The target was a nuclear transport factor 2 family protein from Actinomycetes.

Target sequence: MQEFLDPDIVLHQAEGLPYGGQWRGPAGLARFMAVMARTWASFEILAQERLVDGDRVVVLSQVRARGRATGVELEFPILQFIRLREGRLAEVRPFYWDTAAVAAACTGR

Starting nanobody, numbered sequentially along its chain: QVQLVETGGGLVQPGGSLRLSCTASGFTLSFMAITWYRQAPGKQRELVAVIFPLVDITNYTDSVRGRFTISRDNTKNMVYLQMNSLKPEDTAVYYCNVFGGSSWGQGTQVTVSS

In silico complex, binder last:
């Protein structure tokens, strides 16, 4: 697994989400994925558009997801900036159109 | 820990193709990095391919690059490994797992023999 991830990989998750902040290294990324699995009962990519320029990748995803705690289902876009280093995943930074709506689906309102 | 179910193995001739499937019941794979590993008799389990969540970025070990393709269908909660141009050295039990997972399924046997 280490041969596919930069050892200094960082995920900059949106601060307004219950799983926001920085998740560092392969172990940090594994913990983040576990948190996502506990947060969302379903998480579906409906469509994606990808732009690539060298080691930089931008992905616009249309997502449909249902919060595990709330049962709330919503559709929302995520725009992710991705940096590769020597072919390894090194940086991921998602941006949300309406982070407040996504956070509400996770925690209730 | 999550345990996934592997299917699709079999006996094929050199140059043949197989498609392996990886799924879980009651657990969504859509936000997980899913990895295929293989283990030949008497050898350590080795990485084959990975697909990362959300963006479906993939990577492969050099010995399979260009011959194997990992893919994901989130509507079916499935991950696949399409194996083309199979060689005898691809003979192994193939496993899928979530990134960071410590539990292993039974795997699926792939045998490439003339």
């Amino acid at each position: 697994m280490q041969e596919f991830l930069d050892p200094d990989i960082v995920l900059h998750q949106a601060e307004g989400l219950p799983y926001g902040g920085q998740w560092r290294g392969p172990a940090g990324l594994a913990r983040f994925m576990a948190v996502m699995a506990r947060t969302w009962a379903s998480f579906e990519i409906l469509a994606q558009e990808r732009l690539v320029d060298g080691d930089r990748v931008v992905v616009l995803s249309q997502v449909r997801a249902r919060g595990r705690a709330t049962g709330v289902e919503l559709e929302f876009p995520i725009l992710q900036f991705i940096r590769l280093r020597e072919g390894r995943l090194a940086e991921v930074r998602p941006f949300y159109w309406d982070t407040a709506a996504v956070a509400a689906a996770c925690t209730g309102r | 820990q999550v345990q996934l179910v592997e299917t699709g193995g079999g006996l094929v001739q050199p140059g043949g193709s197989l498609r392996l499937s990886c799924t879980a019941s009651g657990f969504t794979l859509s936000f997980m990095a899913i990895t295929w590993y293989r283990q030949a008799p008497g050898k350590q389990r080795e990485l084959v391919a990975v697909i990362f969540p959300l963006v479906d970025i993939t990577n492969y070990t050099d010995s399979v690059r260009g011959r194997f393709t990992i893919s994901r269908d989130n509507t079916k909660n499935m991950v696949y490994l399409q194996m083309n141009s199979l060689k005898p050295e691809d003979t192994a039990v193939y496993y899928c797992n979530v990134f960071g997972g410590s539990s292993w399924g039974q795997g699926t046997q792939v045998t490439v023999s003339s």

Every structure and binding outcome here was predicted by computer, and nothing was measured in an assay.

The first candidate was F31Y+F52L. In the starting nanobody, F31 in CDR1 lay against target M36, A37, W40 and F43, while F52 in CDR2 met target M1, L5 and L89. The pair was predicted to bind far more weakly. No reliable binding arrangement emerged, so contacts could not explain the loss, and the starting design remained the incumbent.

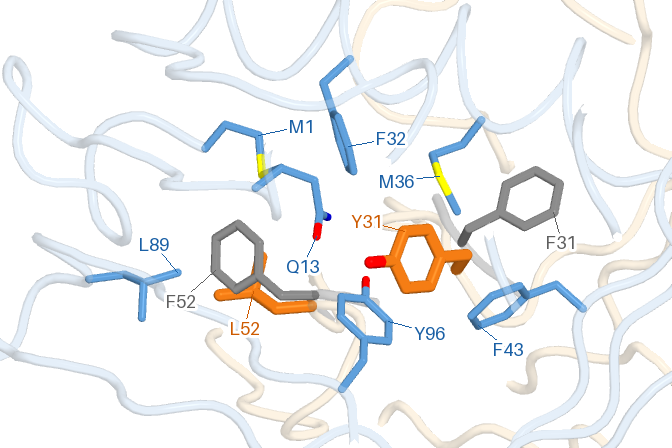
F31Y+F52L near target M1, M36, F43 and L89, with old side chains gray, new ones orange and target residues blue. Dashes in these pictures mark polar contacts in a single prediction; the discussion ignores those that don't recur across predictions.

In S30K+F31Y, the same tyrosine accompanied a replacement of binder S30, which had hydrogen-bonded to the backbone of target F43. The predicted effect was strongly negative. Again the nanobody could not be placed with confidence. The shared tyrosine was a suspect, since its hydroxyl might fit poorly among hydrophobic residues, but it was never tried alone.

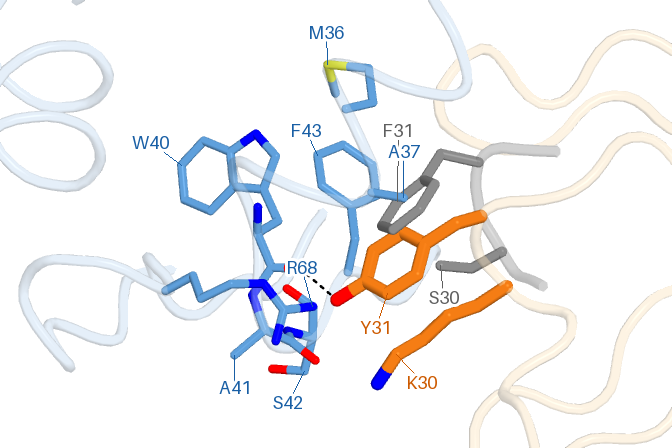
S30K+F31Y beside target M36, A37, W40 and F43.

S30P+L54N changed that serine together with L54 in CDR2, which touched target F43 and made backbone hydrogen bonds to target Q48 and S61. This was expected to hurt. The proline rested on target F43, and the asparagine made backbone bonds to target Q48 and Q80, but binder A33 and P53 lost target M33. Reduced hydrophobic contact may have been the cost.

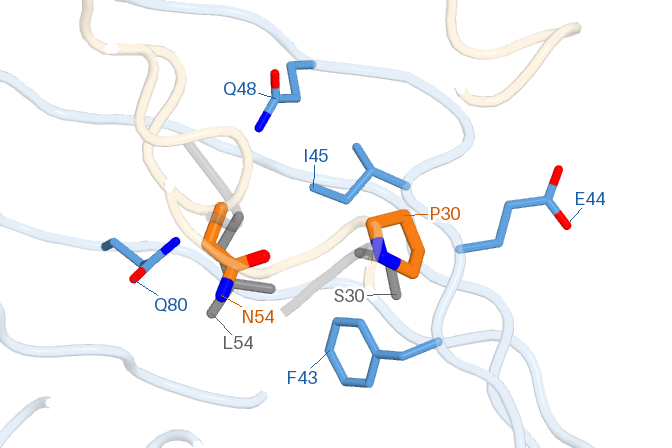
S30P+L54N with target F43, I45, Q48 and Q80.

Next came A33I+D56G. Binder A33 in CDR1 touched target M33, and D56 in CDR2 only grazed target Q48 and R50. This candidate was predicted to bind more tightly and became the incumbent. The isoleucine reached target L29 as well as M33, and the glycine made a backbone hydrogen bond to target R50. Binder P53, L54 and N74 gained hydrogen bonds to target Q48, Q80 and I45, respectively. Fuller packing, a more adaptable loop or both could have been responsible.

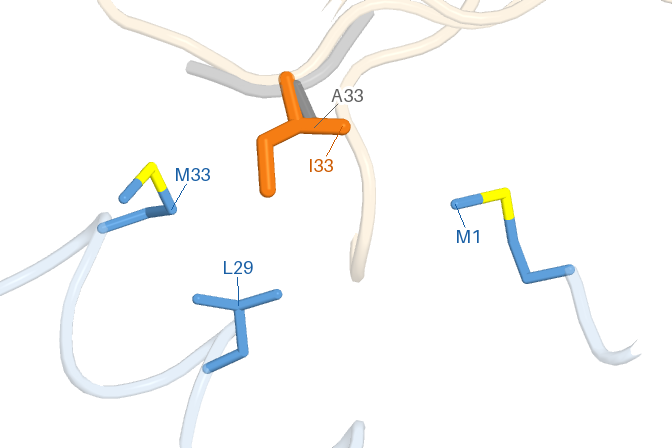
A33I beside target M1, L29 and M33.

F99Q+G100R altered CDR3, where F99 lay against target M1, L5, P26, L29 and A30, and G100 brushed target A30. It was predicted to be severely damaging. The nanobody shifted, with the glutamine keeping only target M1 and the arginine scarcely reaching target P26. CDR1 lost contacts too. Either replacement might have upset the fit.

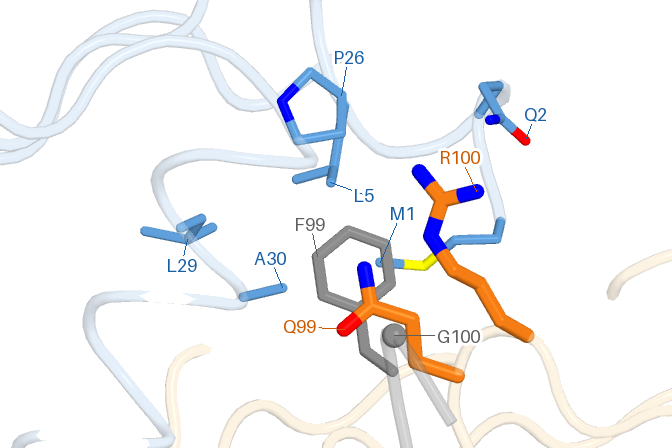
F99Q+G100R among target M1, L5, P26, L29 and A30.

With S30I+G56A, the residues replaced were the serine bonded to target F43 and the glycine bonded to target R50. The pair was predicted to be tolerated, with no real gain, so the incumbent stayed. The alanine preserved the backbone bond, while the isoleucine just skimmed target F43. Apparently neither the serine's hydroxyl nor glycine's flexibility was essential.

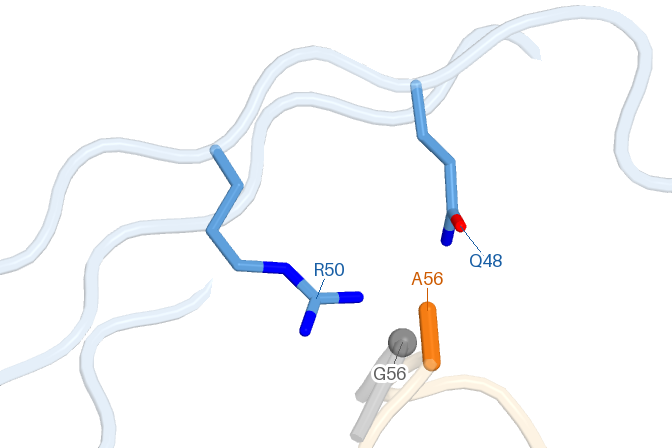
G56A next to target Q48 and R50.

F52Y+I57R changed two CDR2 residues: F52, then touching target L5 and L89, and I57, touching target I82. Weaker binding was predicted. The tyrosine met target F4 and L5 but left L89, and the arginine lay on target F4 instead of I82. Adding polarity probably suited this hydrophobic patch poorly, though the two effects could not be separated.

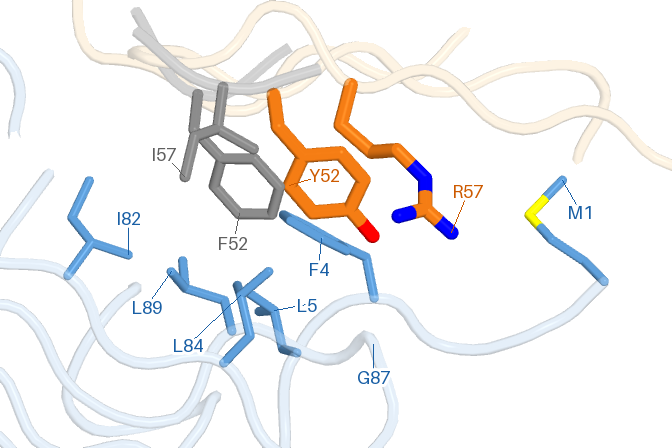
F52Y+I57R with target F4, L5, I82 and L89.

F31I came alone, replacing the CDR1 ring that rested on target M36, A37 and F43. It was predicted to be advantageous and was carried forward. The isoleucine kept target M36 and F43 and exchanged A37 for I45. A smaller, branched hydrophobic side chain seemed to fit better between the target's helix and strand.

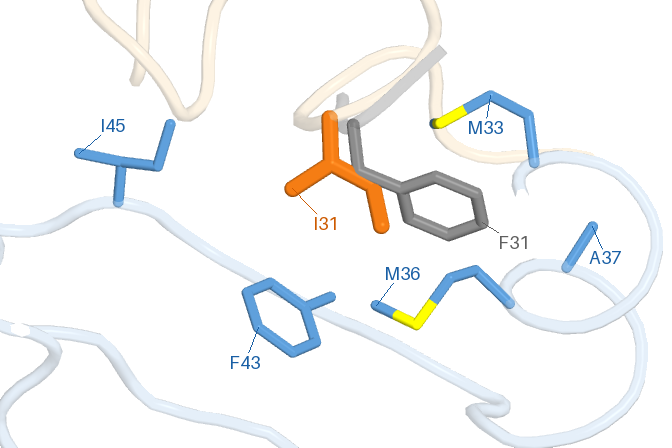
F31I among target M36, A37, F43 and I45.

I31L+L54F replaced that new isoleucine along with binder L54, which now touched target I45 and made backbone bonds to target Q48 and Q80. The predicted effect was negative. Binder L31 met target M36, A37 and F43, and F54 kept the backbone bonds while covering target M33, M36 and F43. Neither touched target I45. Both were still hydrophobic, which suggested that shape mattered too.

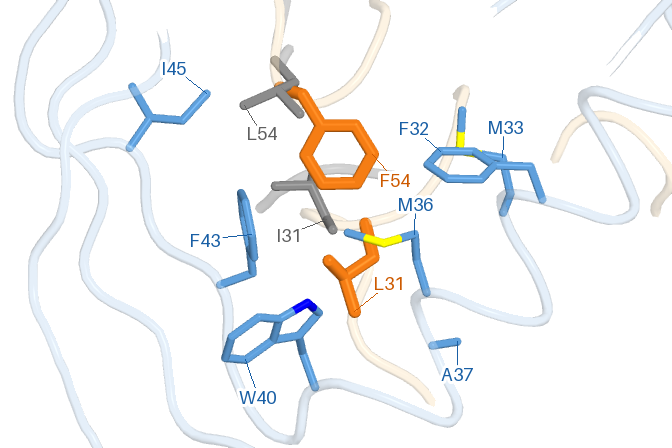
I31L+L54F near target M33, M36, A37, F43 and I45.

In P53R+L54Q, the same leucine changed alongside binder P53, which had a backbone hydrogen bond to target Q48. The candidate was predicted to bind more weakly. The arginine kept that bond, added another to Q48 and touched target I45. The glutamine met target F43 and kept the backbone bond to Q80, while binder V55 lost target V92. The extra polar contact apparently did not repay the loss of proline's rigidity or leucine's hydrophobicity.

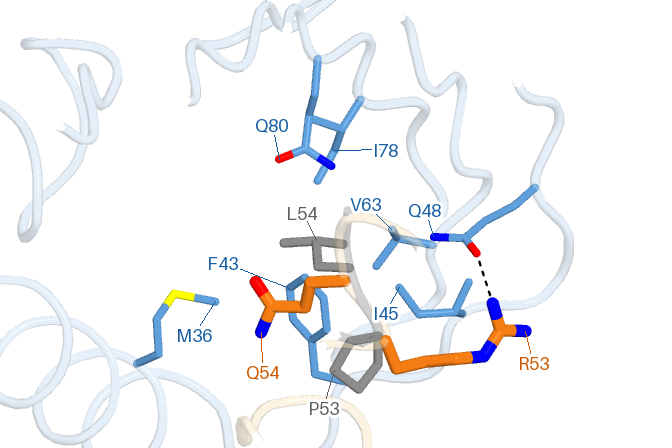
P53R+L54Q beside target F43, I45, Q48 and Q80.

L54N then changed only that leucine, with its contacts to target I45, Q48 and Q80. The replacement was predicted to be damaging. The asparagine hydrogen-bonded to target Q80 and touched I82, but the I45 contact disappeared, as did the backbone bonds from binder positions 53 and 54 to target Q48. Leucine probably helped seat the loop in a way that a polar residue of similar size could not.

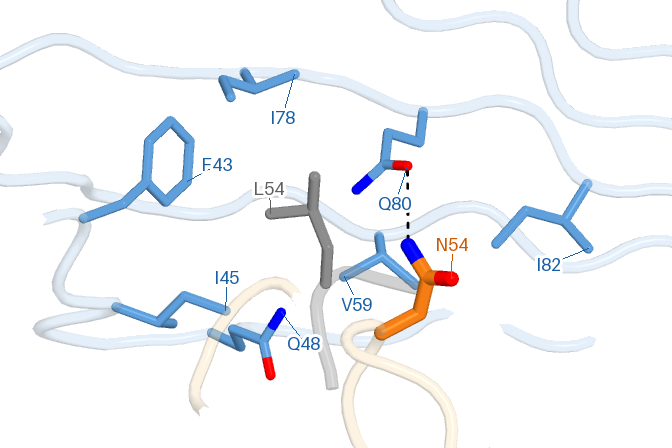
L54N with target I45, Q48, Q80 and I82.

F52L+I57V shrank binder F52, which lay on target M1, L5 and L89, and I57, which lightly touched target I82, L84 and L89. This was expected to hurt badly. The leucine retained only target L89, and the valine made no lasting contact. The smaller side chains likely left this surface underfilled, although neither was tested alone.

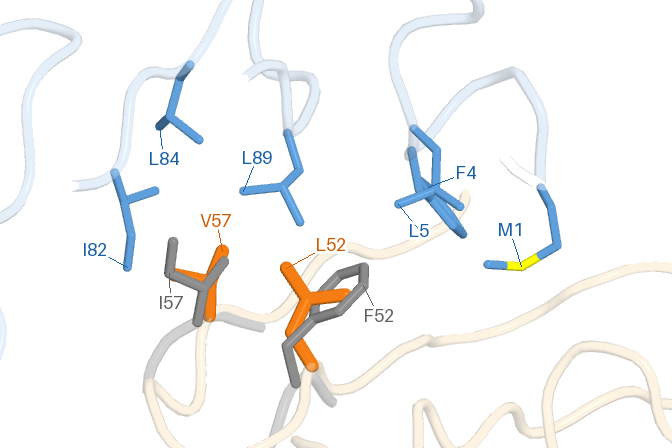
F52L+I57V near target M1, L5, I82, L84 and L89.

L54T+F99Y combined a replacement of the CDR2 leucine on target I45 with one of the CDR3 ring on target M1, L5, P26, L29 and A30. Binding was predicted to weaken. The threonine touched target F43 and hydrogen-bonded to Q48 and Q80, while the tyrosine bonded to the backbone of target P26 but lost L29. Given L54N, removing the leucine was a plausible but unproven cause.

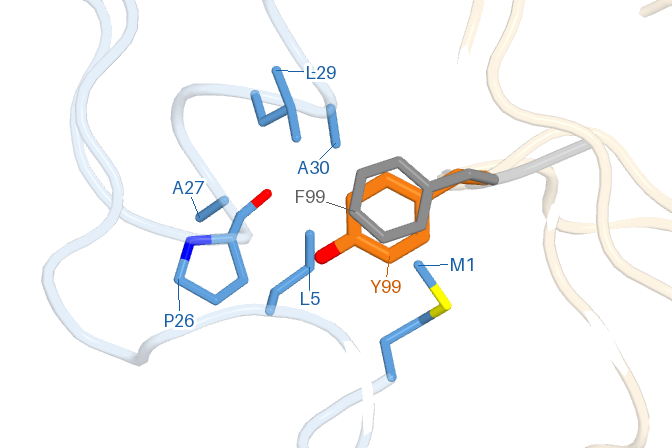
F99Y among target M1, L5, P26, L29 and A30.

F99N, on its own, removed the ring from that same patch. Its predicted effect was roughly neutral, and the incumbent was retained. The asparagine touched only target M33, while binder T28, S30 and I31 gained contacts and binder M32, I33 and T35 lost some. That rearrangement may have compensated. The ring seemed dispensable, which turned suspicion toward the arginine in F99Q+G100R.

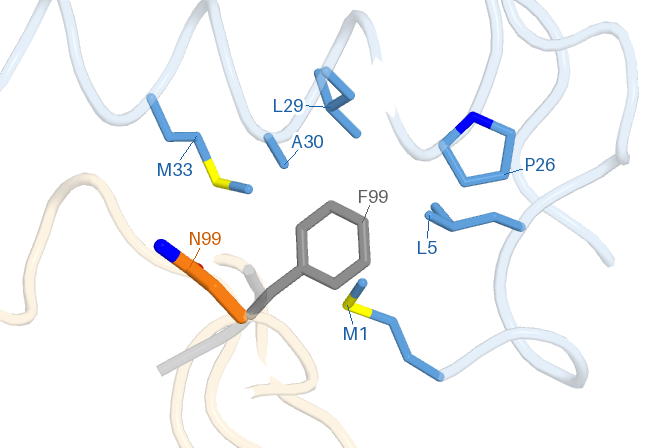
F99N with target M1, L5, P26 and M33.

M32H+I57L replaced M32 in CDR1, which rested on target M33, and I57 in CDR2, which grazed target I82, L84 and L89. The pair was expected to help and became the incumbent. The histidine only brushed target M33 and A37, but the new leucine settled on target I82, and binder L54 gained target M33. Better CDR2 packing was a possible reason, though neither replacement could be credited separately.

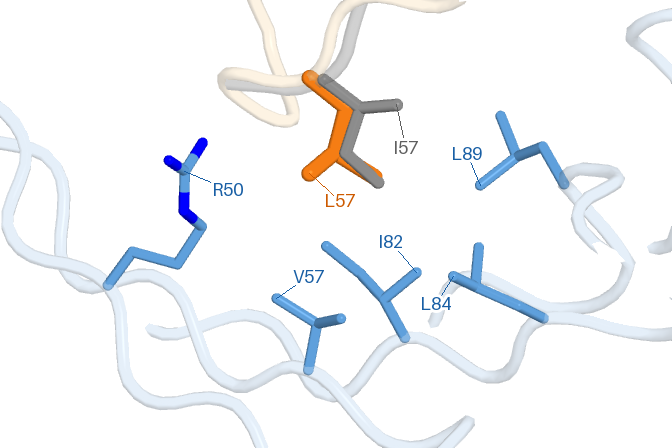
I57L beside target I82, L84 and L89.

G100L put a side chain on the CDR3 glycine that had skimmed target A30. It was predicted to bind more weakly and was not kept. The leucine made only glancing contact with target P26, A27 and A30, and binder T61 gained a hydrogen bond to target E3. These contacts did not explain the loss; perhaps the loop needed glycine's small size or backbone freedom.

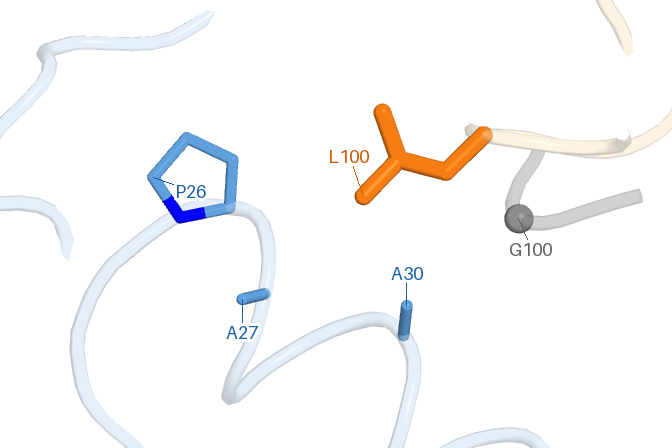
G100L near target P26, A27 and A30.

The best design overall carried F31I+M32H+A33I+D56G+I57L. It was predicted to bind far more tightly than the starting nanobody, with a confidently modelled interface.

Final sequence: QVQLVETGGGLVQPGGSLRLSCTASGFTLSIHIITWYRQAPGKQRELVAVIFPLVGLTNYTDSVRGRFTISRDNTKNMVYLQMNSLKPEDTAVYYCNVFGGSSWGQGTQVTVSS

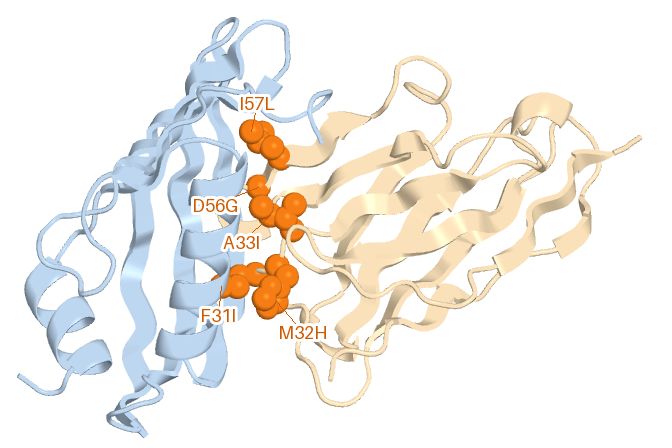
The final complex, with the target pale blue, the binder pale orange and side chains that differ from the start as orange spheres.

The predictions favored a hydrophobic binding face supported by backbone hydrogen bonds. In CDR1, they favored isoleucine at 31, against target M33, M36 and F43, and, as part of a pair, isoleucine at 33, against target L29 and M33. In CDR2, they favored phenylalanine at 52 on target M1, L5 and L89, leucine at 54 on target M33 and F43, and aliphatic residues at 55 and 57 on target I82. Binder positions 53, 54 and 56 made the backbone bonds to target Q48, Q80 and R50, while binder T35, L47, V50 and N59 covered the patch around target M1 and F4.

Binder positions 30 and 99 allowed some variation, as did 56 between glycine and alanine. The predictions argued directly against asparagine at 54 and leucine at 100. From paired replacements only, they also cautioned against tyrosine at 31, other departures from F52 or L54, arginine at 53, 57 or 100, and valine at 57. On this target, they preferred well-fitted hydrophobic side chains to polar ones that offered an extra hydrogen bond.